The starting design is a helical minibinder of 69 residues that lays its second and third helices across the strands of a DUF4783 domain-containing protein from Bacteroidota. All structures and binding effects here are computed predictions, not laboratory measurements.

Target: MRTFIVILISLFSFSIHASNEDTLTLSLNDAGDDIASAIREGDASKLAAFFASTIELSVPGKKGSYSKTQAEMIMREFFETYPPTSFTITAEGKSAAYSLYAIGSYVSDAKTFKTYYLIRRADTGFTLHILKFEEK

Starting design: DEERVRRIMREFFEEMEEAMRELGSDDEDADEDRDFLIFRIFLKFAMQFDDDEDLKLFVKIFQEFINAQ

On binder helix 2, Phe36, Phe39, Phe42 and Leu43 cover a largely hydrophobic target patch around Tyr101, Ile103, Tyr116 and Leu118. Binder Glu32 and Asp33 form salt bridges with target Arg121 and Arg120, respectively. Each design makes swaps in the baseline, the best binder so far.

Does M9I+F39D+D50E help or harm predicted binding?

Result: It harms it greatly. Binder Phe39 lies against a broad target surface including Leu100, Tyr101 and Leu118. Aspartate hydrogen-bonds to target Ser95 and Ser99 but gives up most of that packing, and the binder shifts. A charge probably suits this sheltered site poorly, though the other swaps may contribute.

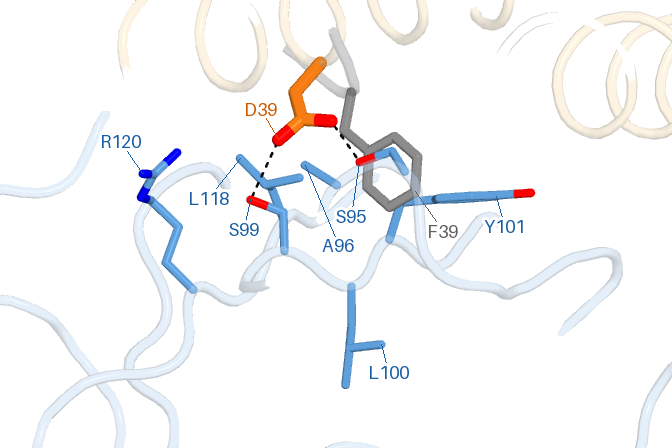
F39D near target Ser95, Ser99 and Leu118, with the old side chain gray, the new one orange and target residues blue. Only one of the repeated predictions is pictured each time, with dashes for its possible hydrogen bonds; only those that persist from model to model count as bonds in the text.

True or false: would M20F+L43Y+I61M favor binding over the baseline?

Result: False; predicted binding is far weaker. Only position 43 touches the target. Tyrosine there hydrogen-bonds to the backbone of target Tyr117 but loses leucine's contacts with Tyr101 and Ile103. The binder moves and its Glu32 and Asp33 salt bridges break, suggesting the ring is too bulky.

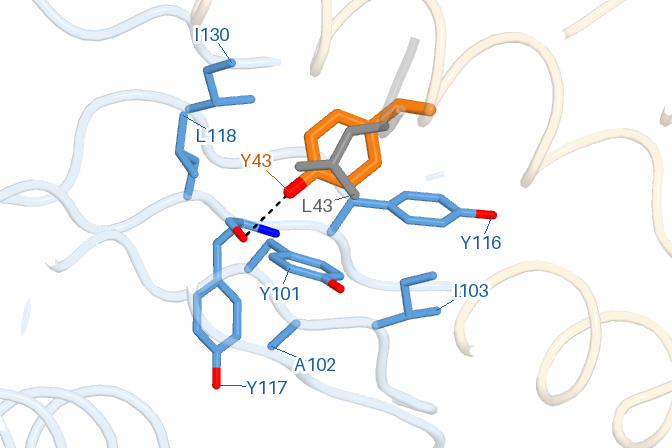
L43Y among target Tyr101, Ile103, Tyr116 and Tyr117.

Is binding gained or reduced with D35N+R40P+L43I?

Result: Sharply reduced, in the prediction. Proline loses binder Arg40's salt bridge to target Glu56 and its contact with Ile130, while binder Ile43 reaches only target Tyr116. Proline lacks the backbone hydrogen a helix needs, so a distorted helix 2 may explain the altered pose.

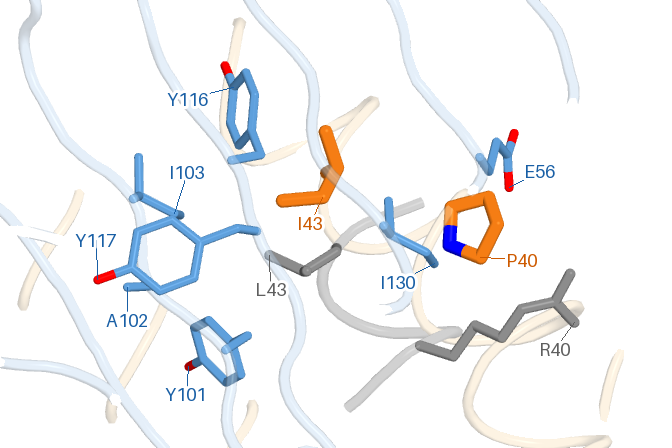
L43I and R40P with target Glu56, Tyr116 and Ile130.

Does F36M+F39Q+I61R help or harm?

Result: It harms modelled binding. Binder Met36 still meets target Leu118 and Arg120 but trades His129 for Ile130. Binder Gln39 hydrogen-bonds to target Ser95 and Tyr116 while covering less surface, and the pose changes. The polar bonds seem not to repay the lost packing.

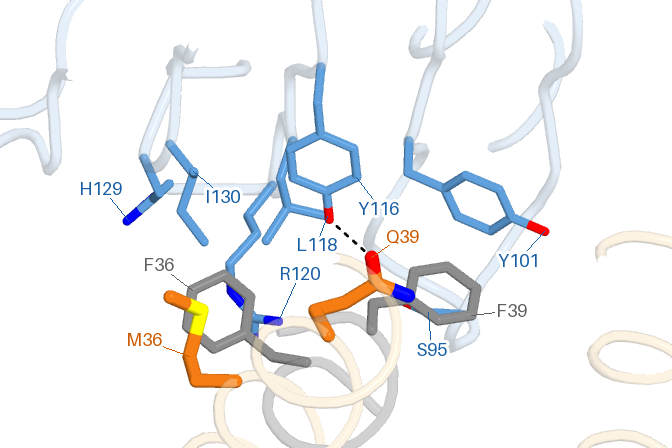
F39Q and F36M with target Ser95, Tyr116, Leu118 and His129.

True or false: would F13M+F39Q+R40I+A46M strengthen binding?

Result: False; it is expected to be much weaker. The binder cannot be placed reliably, so its new contacts offer no explanation. Losing its Phe39 ring may matter, as may altered internal packing at position 13 in helix 1.

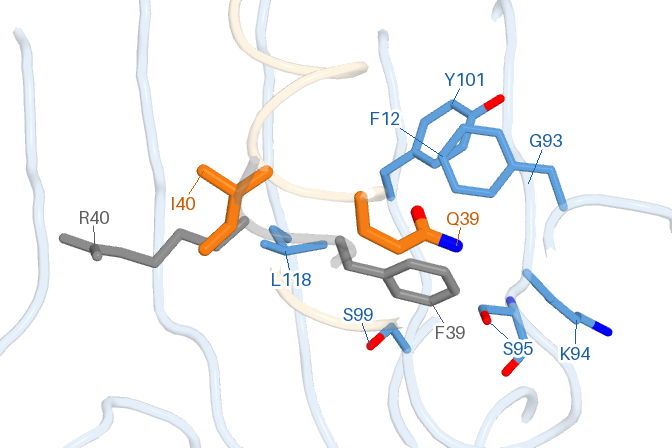
F39Q and R40I with target Phe12, Ser95, Tyr101 and Leu118.

Does binding rise or fall with M20V+F39H+L43I+L57A?

Result: Predicted binding falls. Binder His39 keeps target Tyr101 and Leu118 and hydrogen-bonds to Tyr116, but leaves the Gly93 to Ser95 stretch. In the shifted pose, binder Ile43 meets target Tyr116, Ile130 and Lys132. A polar ring may be a poor substitute for phenylalanine.

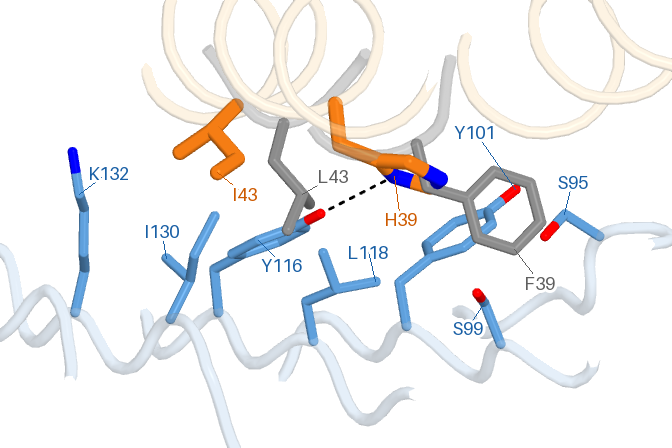
F39H and L43I with target Tyr101, Tyr116, Leu118 and Ile130.

Is E32K+D33E+F39L+I61V a help or a hindrance?

Result: A hindrance to computed binding. Binder Lys32 puts a positive charge beside target Arg121, replacing a salt bridge with likely repulsion. Binder Glu33 preserves the bridge to target Arg120, and leucine at 39 loses target Gly93 and Lys94. Either the charge reversal or the shorter reach could be responsible.

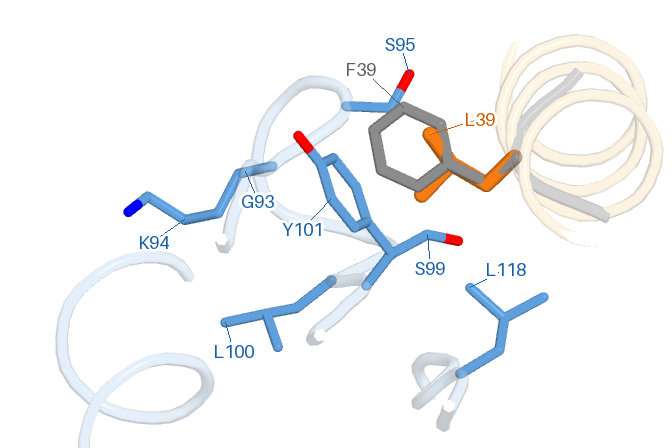
F39L beside target Gly93, Lys94, Tyr101 and Leu118.

True or false: would I38F+F39G+F62V favor binding?

Result: False; the prediction strongly disfavors it. Glycine leaves binder position 39 almost out of contact, and Val62 on helix 3 falls short of target Tyr101. Binder Phe38 picks up target Ser95 as the pose changes, apparently too little to replace the missing rings.

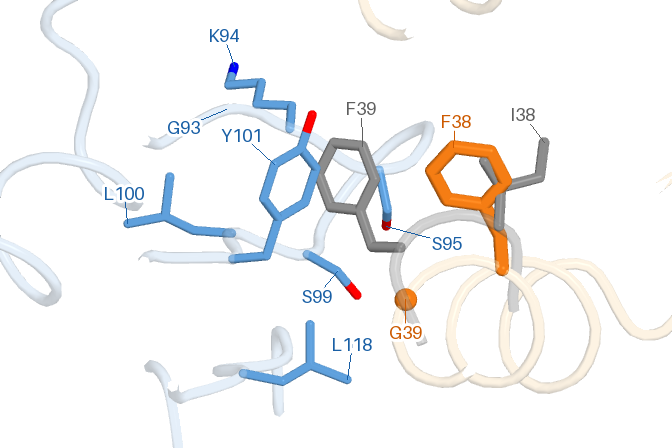
F39G and I38F with target Ser95, Tyr101 and Leu118.

Is binding gained or reduced with R4L+R40A+Q63N?

Result: Gained, as modelled, and this design becomes the baseline. Binder Ala40 gives up the salt bridge to target Glu56, binder Asn63 keeps a hydrogen bond to target Tyr101, and binder Leu4 lies outside the interface. The contacts do not explain the gain, though alanine's preference for helices might contribute.

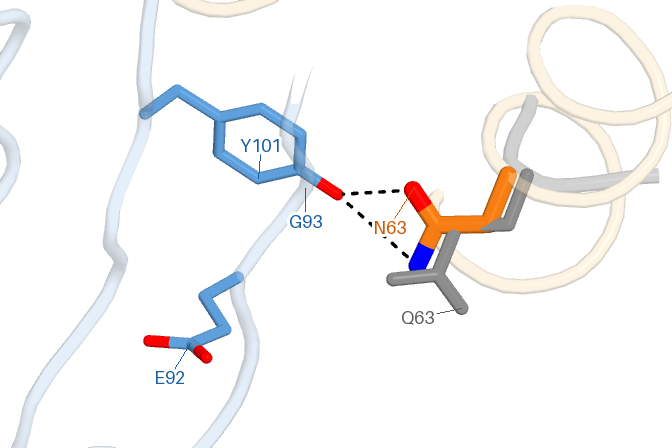
Q63N beside target Glu92, Gly93 and Tyr101.

Does D33N+F36L+F42Y+D50E help or harm?

Result: It severely harms predicted binding, and no dependable pose emerges. In the baseline, binder Asp33 and Phe36 both engage target Arg120, while binder Phe42 rests on target Tyr101. Removing the charge and altering both aromatic residues may loosen helix 2's hold.

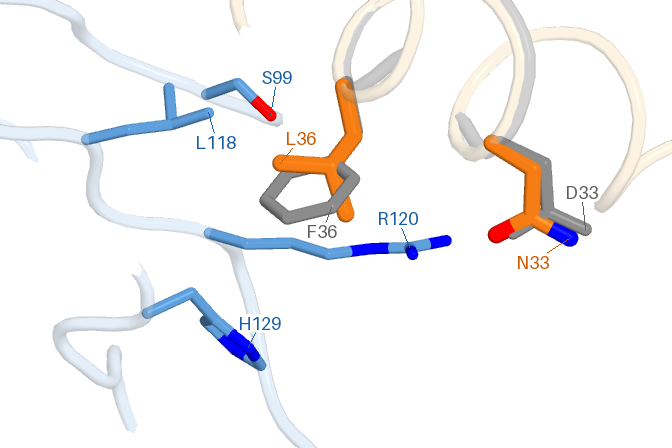
F36L and D33N, laid onto the earlier pose, with target Leu118, Arg120 and His129.

True or false: would L37I+F39M+L43I+D50K favor binding?

Result: True; predicted binding improves, and all these swaps join the baseline. Binder Met39 keeps phenylalanine's target partners except Gly93, plausibly because it is long, flexible and nonpolar. Binder Ile43 retains only target Tyr116, and binder Ile37 and Lys50 make no lasting contact. No single swap can take the credit.

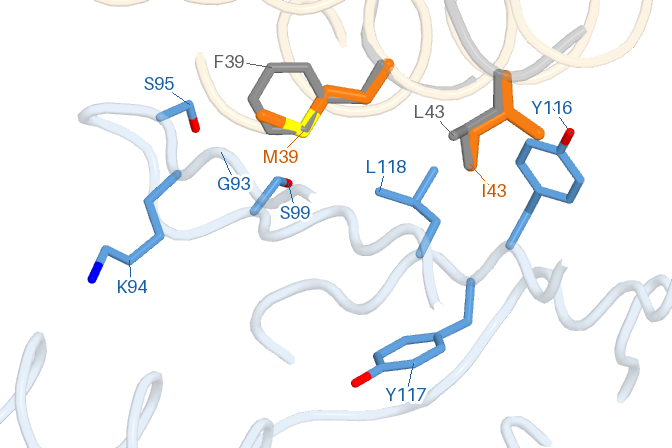
F39M and L43I with target Lys94, Ser95, Tyr116 and Leu118.

Is binding gained or reduced with F36M+F42N+I43V+F62D?

Result: Greatly reduced, by prediction. Binder Met36 keeps its partners, but Asn42 loses target Ile103, and binder Val43 trades target Tyr116 for Tyr101. Binder Asp62 hydrogen-bonds to that same Tyr101 where phenylalanine had leaned on it. This tyrosine's ring probably prefers nonpolar cover.

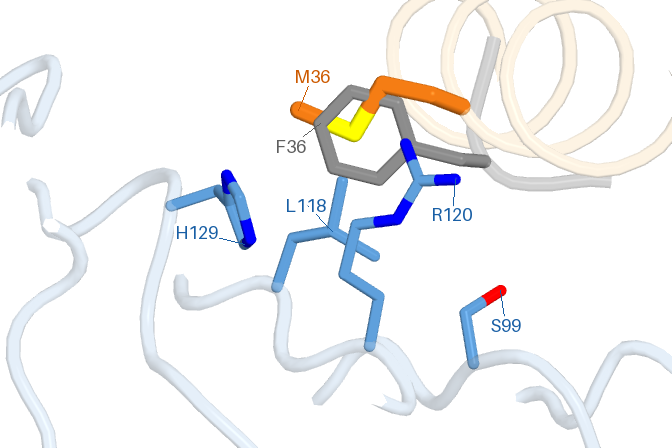
F36M against target Leu118, Arg120 and His129.

Does E32Y+D35N+N63Y help or harm?

Result: It does large harm to modelled binding. Binder Tyr32 gains packing and hydrogen bonds around target Arg120 and Arg121 but forfeits the salt bridge. Binder Tyr63 loses the hydrogen bonds to target Tyr101 and the Glu92 backbone, while binder Asn35 still bonds to target Ser95. The lost polar pairings may outweigh the added contact.

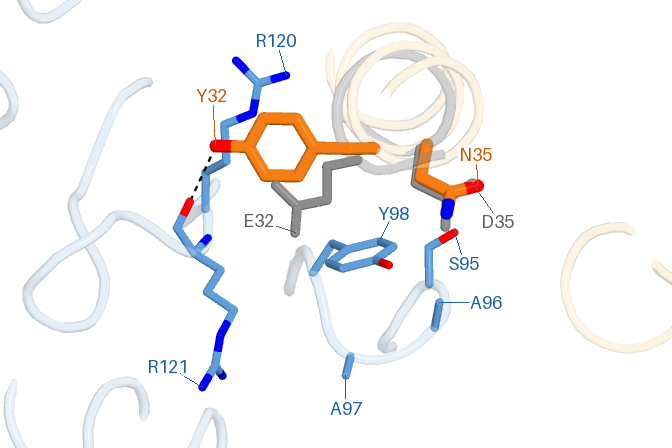
D35N and E32Y with target Ser95, Tyr98, Arg120 and Arg121.

True or false: would F42I+A46F+I66N+N67Q improve on the baseline?

Result: False; expected binding is far poorer. Binder position 42 lets go of target Tyr101 and Ile103, and position 66 on helix 3 leaves target Ser95. Binder Phe46 only grazes the target, so it seems unable to make up the lost packing.

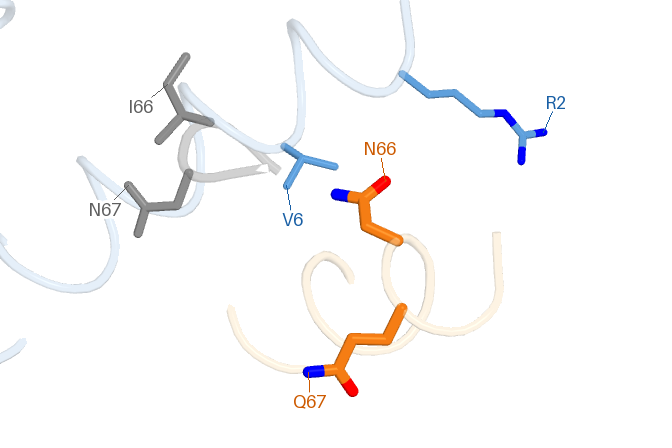
I66N and N67Q, with the old binder laid onto the new pose and target Arg2 and Val6 drawn.

Does binding rise or fall with E32M+F36I+F62V+I66R?

Result: Computed binding falls steeply. Binder positions 32, 36 and 62 lose target Arg121, Leu118 and Tyr101, respectively, and the binder settles differently. Its Arg66 hydrogen-bonds to the target backbone at Lys94 and Ser95, which appears insufficient to offset a lost salt bridge and smaller side chains.

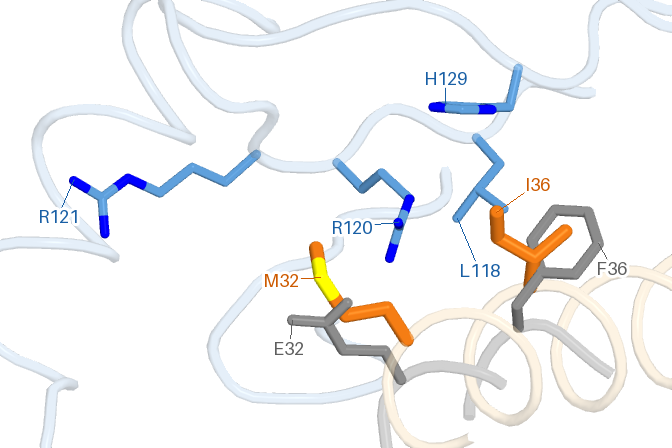
F36I and E32M, with the old binder laid onto the new pose, near target Leu118, Arg120, Arg121 and His129.

Does M16I+D31R+D35N help or harm?

Result: Neither, really; predicted binding is about the same, and the baseline stays. Binder Asn35 keeps aspartate's hydrogen bond to target Ser95, while binder Ile16 and Arg31 stay clear of the target. Binder Glu32 exchanges its salt bridge for contacts with target Ser95 and Tyr98. The charge at 35 looks dispensable, suggesting that the earlier designs with D35N suffer from their other swaps.

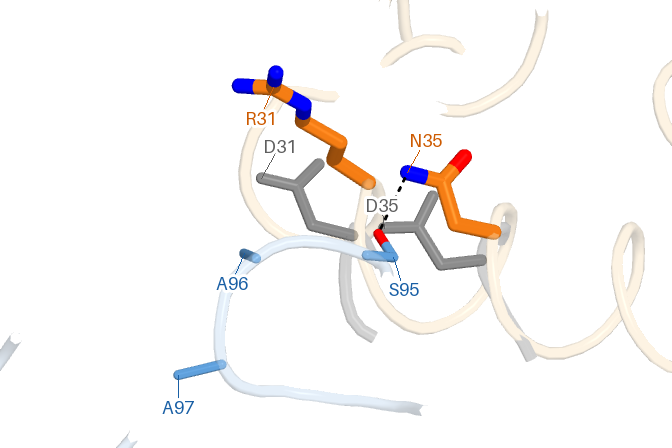
D35N and D31R near target Ser95, Ala96 and Ala97.

The best design overall carries R4L+L37I+F39M+R40A+L43I+D50K+Q63N. It is predicted to bind better than the start, with a confidently modelled interface.

Final design: DEELVRRIMREFFEEMEEAMRELGSDDEDADEDRDFIIMAIFIKFAMQFKDDEDLKLFVKIFNEFINAQ

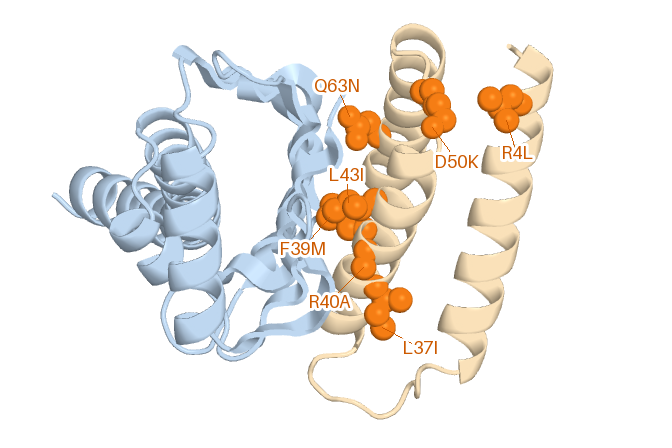
The final complex, with the target pale blue, the binder pale orange and side chains that differ from the start as orange spheres.

Against this target, the predictions favor a nonpolar center with polar pairings at its edges, although every swap comes in company, so each preference is an inference. Binder position 39 suits methionine or phenylalanine, spanning target Lys94, Tyr101 and Leu118. Position 43 suits isoleucine or leucine against target Tyr116. Phenylalanine is favored at binder 36, over target Leu118 and His129, and at 42 and 62, around target Tyr101.

At the edges, the predictions favor acidic binder residues at 32 and 33 facing target Arg121 and Arg120, aspartate or asparagine at 35 and isoleucine at 66 beside target Ser95, and an amide at 63 bonding to target Tyr101. Alanine suffices at binder 40. They argue against polar residues or glycine at 39, tyrosine at 43 or 63, proline within helix 2, a positive charge at 32, and trading central packing for extra hydrogen bonds.